# Redesigning a nanobody against the arabinose metabolism transcriptional repressor

The target is the arabinose metabolism transcriptional repressor from Bacillaceae.

Target sequence: MHHHHHHLEVLFQGPLGSEFMLPKYAQVKEEISSWINQGKILPDQKIPTENELMQQFGVSRHTIRKAIGDLVSQGLLYSVQGGGTFVA

Starting nanobody, numbered sequentially along the chain: QVQLVESGGGLVQAGGSLTLSCVASGRTGSIGQMGWFRQAPGKEREFVAAIRLSDGSTNYADSVKGRFTISRDDAKNTVYLQMNSLKPEETAVYYCAAADWAFDNFGEKVFDYWGQGTQVTVSS

Modelled complex:
Amino acid sequence: MHHHHHHLEVLFQGPLGSEFMLPKYAQVKEEISSWINQGKILPDQKIPTENELMQQFGVSRHTIRKAIGDLVSQGLLYSVQGGGTFVA
Amino acid sequence: QVQLVESGGGLVQAGGSLTLSCVASGRTGSIGQMGWFRQAPGKEREFVAAIRLSDGSTNYADSVKGRFTISRDDAKNTVYLQMNSLKPEETAVYYCAAADWAFDNFGEKVFDYWGQGTQVTVSS
């Protein structure tokens, strides 16, 4: 059985079996990237709040911040102090 | 996996009122937003209303503001669309839709789950 804090239970996504065994922060990164690629969030639009991300993914705030930080450093997102995180 | 079932459609006179219901079943705990779309014959399916389940905030298409109200019951698995002052041009199939994530984008691609639709016909 998987522990929620150390190893995500990988949910089966049909033909997306290549997502097996990804660390939780990597799964969060992939999901956010997919929203951008699918046009669900457009440039300068806000992504879900950290609380919403924590709740839906079942992960710690640290994990969410690591995933967002990586995407910011890649230029896919940007953050505004006190204003949230947005698509670049 | 989420299933959505609409009900409450039917025939109503112009100026009349109708309430649509949508019951969600399955893995409903993952749903972050629910809403309604409609498709008139020969037209693209268009957004009508949505409710964000985290805080109950609502959004409406400009064409229905002030006349339509989206709401949910205490179970949070059912949403309603109260439609008042109905116009003949609002004749359409009305679809319930749900999304795992509540975005500030109300395009069809945001919504992950769809009902089969319920017909609303507004006669003059």
């Amino acid at each position: 059985m998987h522990h929620h804090h150390h190893h995500l239970e990988v949910l089966f996504q049909g033909p997306l079996g290549s997502e097996f065994m990804l660390p939780k922060y990597a799964q969060v990164k992939e999901e956010i990237s997919s929203w951008i690629n699918q046009g669900k969030i457009l440039p300068d639009q806000k992504i879900p709040t950290e609380n919403e991300l924590m709740q839906q993914f079942g992960v710690s705030r640290h994990t969410i911040r690591k995933a967002i930080g990586d995407l910011v450093s890649q230029g896919l997102l940007y953050s505004v102090q006190g204003g949230g995180t947005f698509v670049a | 996996q989420v299933q959505l079932v609409e009900s409450g459609g039917g025939l109503v006179q112009a100026g009349g009122s109708l309430t649509l219901s949508c019951v969600a079943s399955g893995r409903t705990g993952s749903i972050g937003q629910m809403g309604w779309f409609r498709q008139a014959p020969g037209k693209e399916r268009e957004f009508v209303a949505a409710i964000r389940l985290s805080d109950g905030s609502t959004n409406y298409a400009d064409s229905v503001k002030g006349r339509f109200t989206i709401s949910r019951d205490d179970a949070k698995n059912t949403v309603y669309l109260q439609m008042n002052s109905l116009k003949p041009e609002e004749t359409a199939v009305y679809y319930c839709a749900a999304a795992d994530w509540a975005f500030d984008n109300f395009g069809e691609k945001v919504f992950d789950y769809w009902g089969q639709g319920t017909q609303v016909t507004v006669s003059s």

Every structure and binding effect described here is computed, and none is measured.

## 1. What does Gly29Arg do in CDR1?

The predicted effect of Gly29Arg is neutral, so the starting design remains the current lead. The binder's glycine only grazes target Gln56, and arginine, despite its length and charge, does no more.

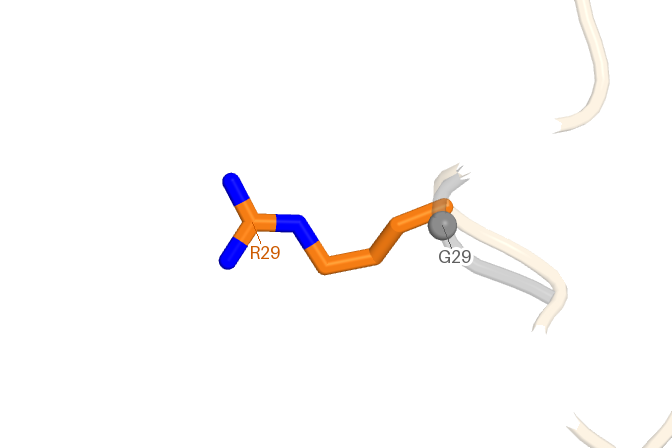
Gly29Arg, with the old side chain in gray and the new in orange; target residues, blue in close-ups, are too distant to be drawn here. Throughout, dashed lines are the polar contacts of just the one model drawn; the text goes by what most predictions agree on, which may be fewer bonds.

## 2. How do Thr28Ile and Trp101Asp fare together?

Thr28Ile and Trp101Asp have a strongly negative predicted effect. Thr28 has no stable target contact, but Trp101, in CDR3, rests against target Trp35, Pro48, Leu53, Gln56 and Phe57. The variant cannot be placed reliably on the target. Putting a small, charged aspartate on this largely hydrophobic patch is the likelier cause, though the replacements are not tested separately.

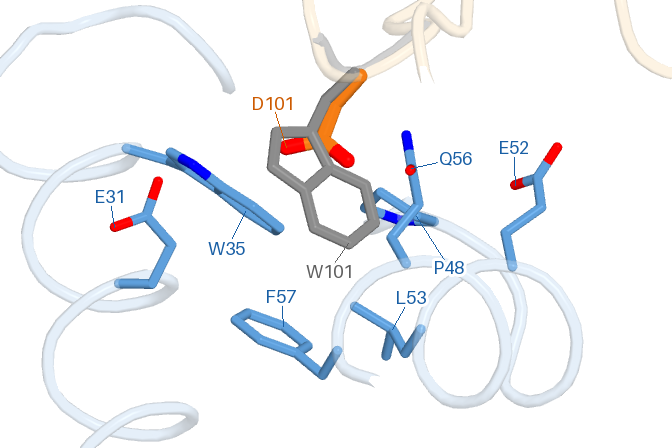
Trp101Asp, laid onto the earlier design's pose, with target residues including Trp35, Pro48, Gln56 and Phe57.

## 3. What happens with Ser54Phe and Phe103Trp?

For Ser54Phe with Phe103Trp, the predicted effect is strongly negative. In the current lead, Ser54 in CDR2 hydrogen-bonds to target Glu52, while Phe103 in CDR3 nestles against target Trp35, Lys40, Ile41 and Pro48. The variant has no dependable binding mode. Phenylalanine lacks serine's hydroxyl and tryptophan may be too bulky at 103, so either could be responsible.

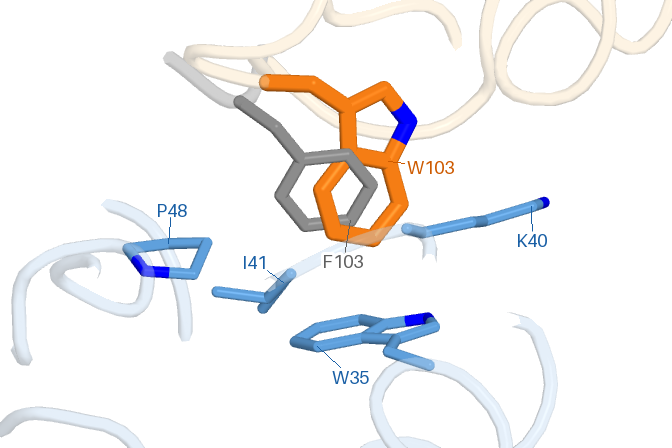
Phe103Trp beside target Trp35, Lys40, Ile41 and Pro48.

## 4. What comes of Ser30Thr and Ser54Asp?

Ser30Thr and Ser54Asp give a negative predicted effect. In CDR1, Ser30's backbone hydrogen bond to target Gln56 gives way to glancing contacts with that residue and target His4, His5 and His6. Binder Asp100 also loses its backbone bond to Gln56, although Trp101 gains contact with His6. At 54, a hydrogen bond to target Glu52 becomes a close pairing of negative charges. Both repulsion and the lost bonds plausibly contribute.

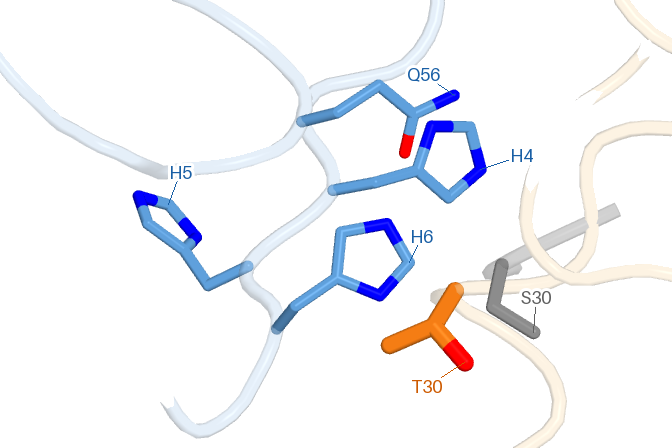
Ser30Thr with target His4, His5, His6 and Gln56.

## 5. How does the design respond to Ala102Ile and Asn105Thr?

The predicted effect of Ala102Ile and Asn105Thr is positive, and this CDR3 variant becomes the current lead. Where alanine had no lasting contact, Ile102 lies against target Gln56 and makes a backbone hydrogen bond to it. Thr105 gives up asparagine's hydrogen bonds to the backbone of target Gly39 and Lys40, and only brushes Lys40 and Gln45.

The binder also shifts. Its Trp101 now touches and hydrogen-bonds to target Glu31, its Asp104 approaches the similarly charged target Glu52, and its Ser30, Ser54 and Asp100 lose their hydrogen bonds to the target. Isoleucine's larger nonpolar surface may help, but neither replacement can take sole credit.

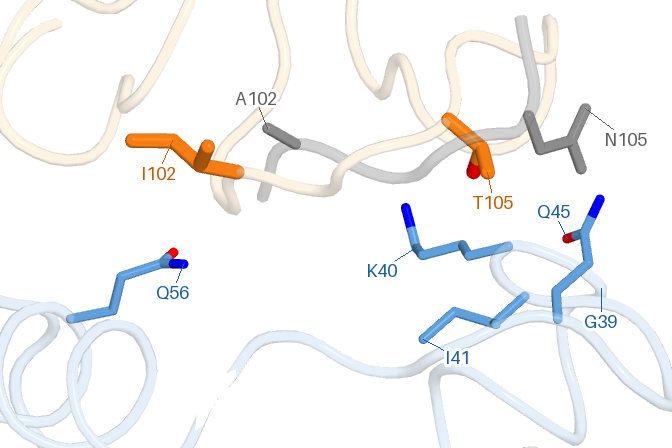
Asn105Thr and Ala102Ile with target Gly39, Lys40, Ile41, Q45 and Gln56.

## 6. What does Phe103Leu change?

Phe103Leu has a positive predicted effect and joins the current lead. Leucine keeps the contacts with target Trp35, Lys40 and Ile41 but here drops Pro48, and binder Lys109 and Val110 lose backbone hydrogen bonds to Lys40. These contacts do not explain the gain. Perhaps a smaller, flexible hydrophobic side chain fits more comfortably than a rigid ring.

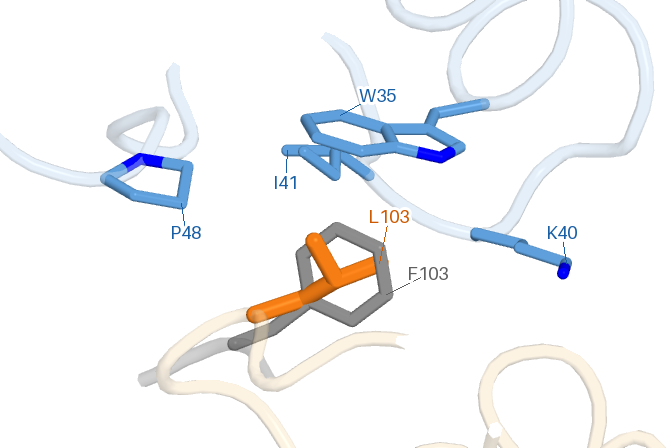
Phe103Leu next to target Trp35, Lys40, Ile41 and Pro48.

## 7. What follows from Ser30Asn and Leu103Thr?

With Ser30Asn and Leu103Thr, the predicted effect is strongly negative. Ser30 only skims target His4 and His6, whereas Leu103 sits against target Trp35, Lys40 and Ile41. No trustworthy arrangement emerges for the variant. Threonine is probably too short and polar to cover leucine's patch, although Asn30 may contribute.

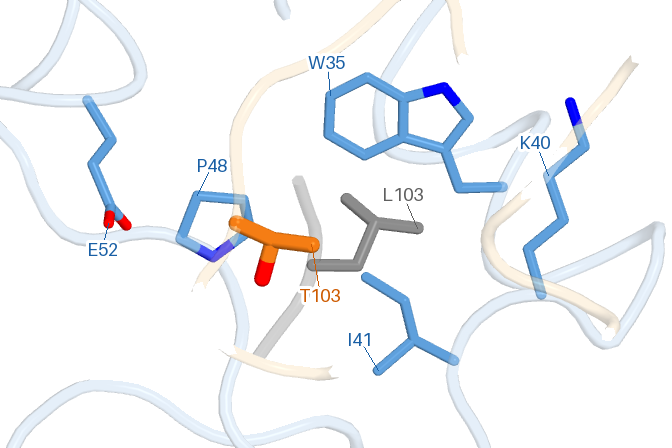
Leu103Thr with target Trp35, Lys40, Ile41, Pro48 and Glu52.

## 8. What do Asp104His and Thr105Tyr do in CDR3?

Together, Asp104His and Thr105Tyr have a positive predicted effect, and both enter the current lead. His104 hydrogen-bonds to target Glu52, where aspartate had placed one negative charge near another. Tyr105 trades threonine's faint contacts for a seat against target Gln45 and a hydrogen bond to the backbone of target Lys46. Relief of repulsion and tyrosine's longer reach are both reasonable explanations.

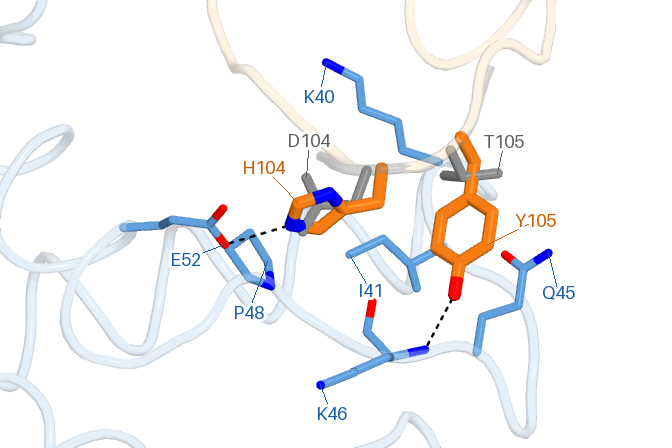
Thr105Tyr and Asp104His with target residues including Gln45, Lys46 and Glu52.

## 9. How do Trp101Thr and Ile102Phe turn out?

The predicted effect of Trp101Thr and Ile102Phe is strongly negative. In the current lead, Trp101 contacts target His6, Glu31, Trp35, Gln56 and Phe57 and hydrogen-bonds to Glu31, while Ile102 holds Gln56. The variant's placement is uncertain. Threonine probably cannot fill the space of the indole ring, and phenylalanine may also fit poorly next door.

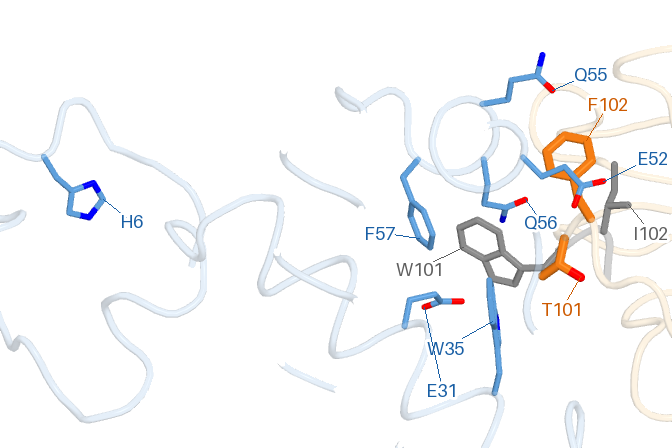
Trp101Thr and Ile102Phe with target residues including Glu31, Trp35, Gln56 and Phe57.

## 10. What is the effect of Asp100Val?

Asp100Val is predicted to be neutral and is not carried forward. At this CDR3 position, both residues lean on target His6 and make a backbone hydrogen bond to it. The interaction apparently does not need aspartate's charge.

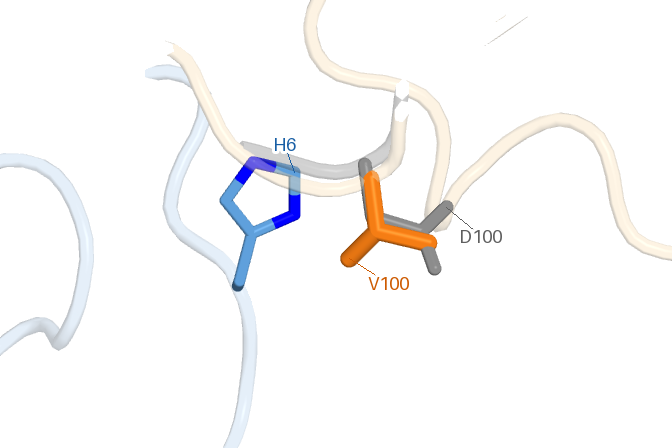
Asp100Val beside target His6.

## 11. What happens with Ile31Ser and Lys109Trp?

Ile31Ser and Lys109Trp produce a strongly negative predicted effect. Ile31 in CDR1 has no persistent target contact, and Lys109 in CDR3 lies against target Gly39. The variant finds no convincing position, and these sparse contacts do not say why. Tryptophan might crowd the interface, or isoleucine might support the binder's own loops.

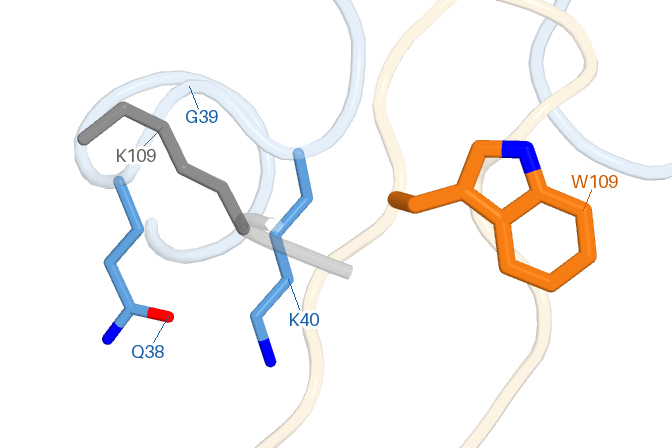
Lys109Trp, laid onto the earlier design's pose, with target Gln38, Gly39 and Lys40.

## 12. How do Ile31Leu and Tyr105Thr compare with the current lead?

For Ile31Leu with Tyr105Thr, the predicted effect is neutral, and the current lead stays. Leu31 just reaches target His4. Thr105 loses tyrosine's contacts with target Gln45 and Lys46 but hydrogen-bonds to the backbone of target Lys40, which may compensate. This hints that His104 matters more in step 8, though the change at 31 prevents a clean comparison.

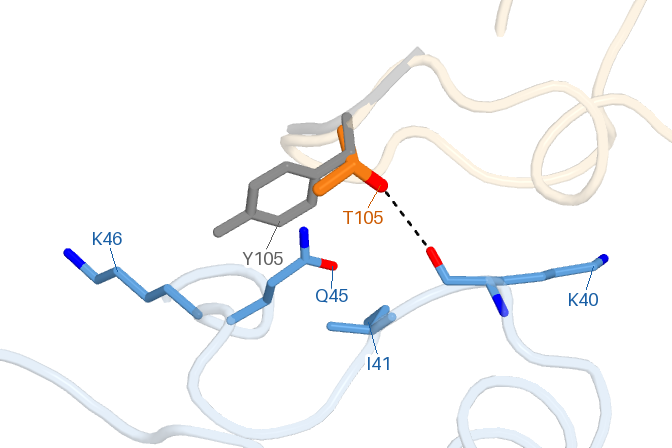
Tyr105Thr with target Lys40, Ile41, Gln45 and Lys46.

## 13. What does Val110Tyr do?

Val110Tyr alone has a strongly negative predicted effect. This CDR3 valine rests against target Lys40, and with tyrosine in its place the complex cannot be modelled with confidence. The position seems to lack room for a large aromatic side chain.

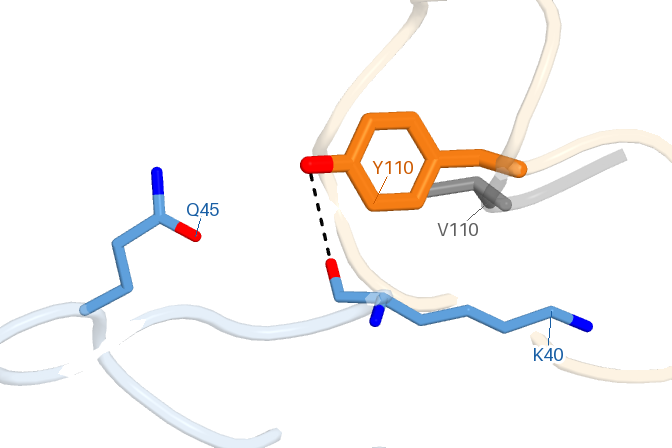
Val110Tyr near target Lys40 and Gln45.

## 14. What comes of Ile31Asn and Trp101Ile?

The predicted effect is strongly negative when Ile31Asn and Trp101Ile are combined. Ile31 makes no consistent target contact, while Trp101 spans the patch around target Trp35 and Phe57. The variant has no reliable orientation. Isoleucine is hydrophobic but lacks both tryptophan's broad face and its hydrogen-bond donor for target Glu31. That may explain the loss, though Asn31 could share the blame.

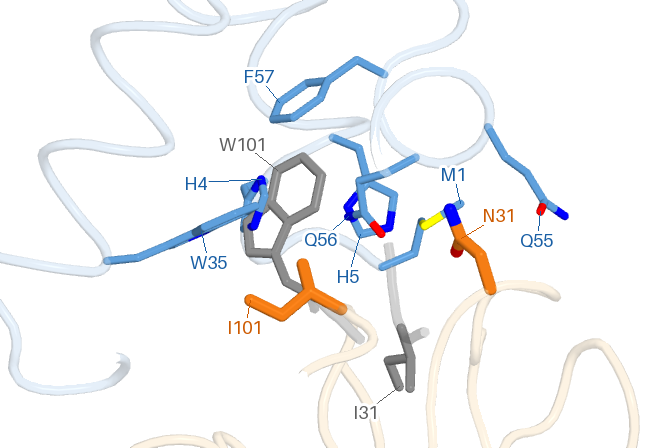
Trp101Ile and Ile31Asn with target residues including His4, Trp35, Gln56 and Phe57.

## 15. How do Trp101Arg and Ile102Val fare?

Trp101Arg and Ile102Val yield a strongly negative predicted effect. The original residues cover the target surface around Glu31, Trp35, Gln56 and Phe57, but the variant's fit is too uncertain to describe. Arginine could in principle pair with Glu31, yet it probably substitutes poorly for indole against aromatic neighbors. Valine may also offer Gln56 less surface.

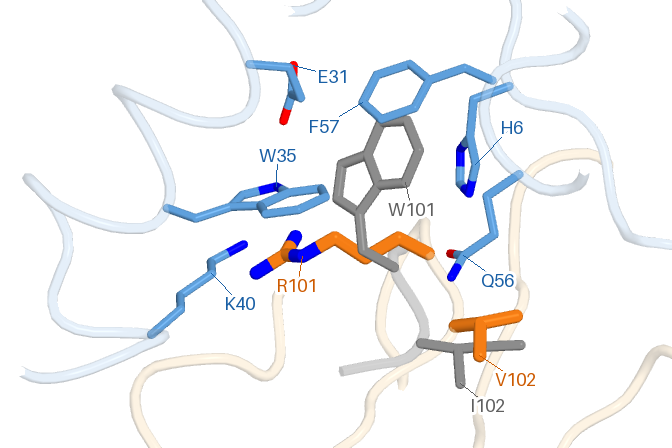
Trp101Arg and Ile102Val, laid onto the earlier design's pose, with target residues including Glu31, Trp35, Gln56 and Phe57.

## 16. What does Trp101Tyr change?

The predicted effect of Trp101Tyr is negative. Tyrosine keeps the contacts with target His6, Glu31, Trp35 and Phe57, but loses the hydrogen bond to Glu31 and the contact with Gln56. Binder Ile102 also stops resting against Gln56. A smaller aromatic ring appears to do only part of tryptophan's job.

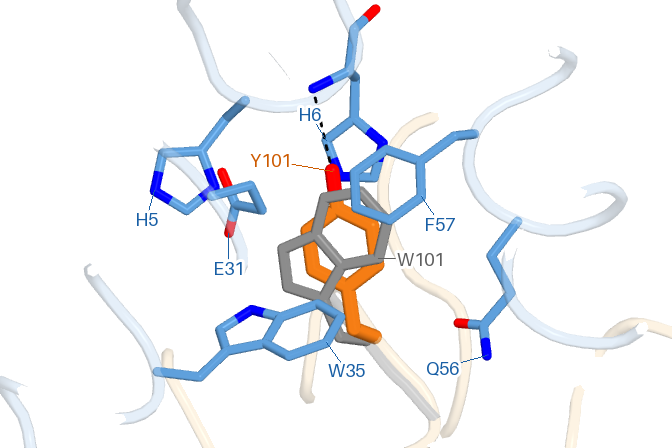
Trp101Tyr with target His5, His6, Glu31, Trp35, Gln56 and Phe57.

## 17. What follows from Leu53Met and Tyr105Arg?

Leu53Met and Tyr105Arg have a negative predicted effect. Binder position 53, in CDR2, has no stable target contact either way. Arg105, like tyrosine, lies against target Gln45 and hydrogen-bonds to the backbone of target Lys46, so the contacts leave the loss unexplained. Added positive charge near target Lys40 and Lys46 is one possible cause.

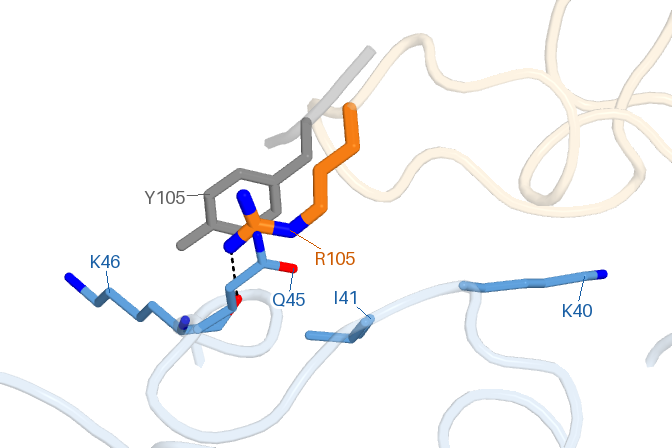
Tyr105Arg with target Lys40, Ile41, Gln45 and Lys46.

## What does this target want from a binder?

The best design overall comes from step 8. It carries Ala102Ile, Phe103Leu, Asp104His and Asn105Tyr, whose combined predicted effect against the start is strongly positive, and its interface is modelled with confidence.

Final sequence: QVQLVESGGGLVQAGGSLTLSCVASGRTGSIGQMGWFRQAPGKEREFVAAIRLSDGSTNYADSVKGRFTISRDDAKNTVYLQMNSLKPEETAVYYCAAADWILHYFGEKVFDYWGQGTQVTVSS

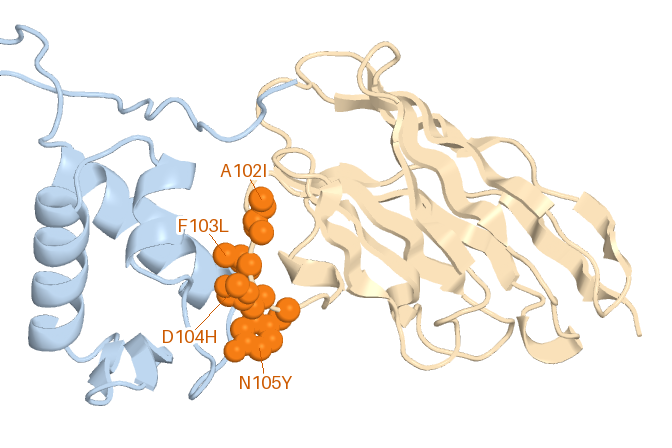
The whole final complex, with the target in pale blue, the binder in pale orange and the side chains that differ from the start as orange spheres.

The predictions favor an interface carried by CDR3 and centered on Trp101, which lays a broad aromatic surface against target Trp35 and Phe57 and hydrogen-bonds to target Glu31. Every variant that replaces it fares worse, even with tyrosine. Beside it, they favor medium-sized aliphatic side chains: Ile102 against target Gln56, and Leu103 against target Trp35, Lys40, Ile41 and, in the final model, Pro48.

Around this core, the favored design offers target Glu52 a hydrogen-bond partner in His104. Position 105 looks more tolerant, with either tyrosine or threonine able to bond to the target backbone. Target Lys40 is held by compact Val110 and by a salt bridge from binder Asp112, which no step tests. Binder Ser30, Asp100 and Trp101 also contact target His6, but that residue belongs to an apparent purification tag, so those contacts may not carry over to the untagged protein.

The predictions argue most directly against shrinking the ring at 101 or placing a bulky aromatic at 110. Paired replacements suggest, less firmly, avoiding acidic side chains near target Glu52, a very large or small polar residue at 103, arginine at 105 and tryptophan at 109.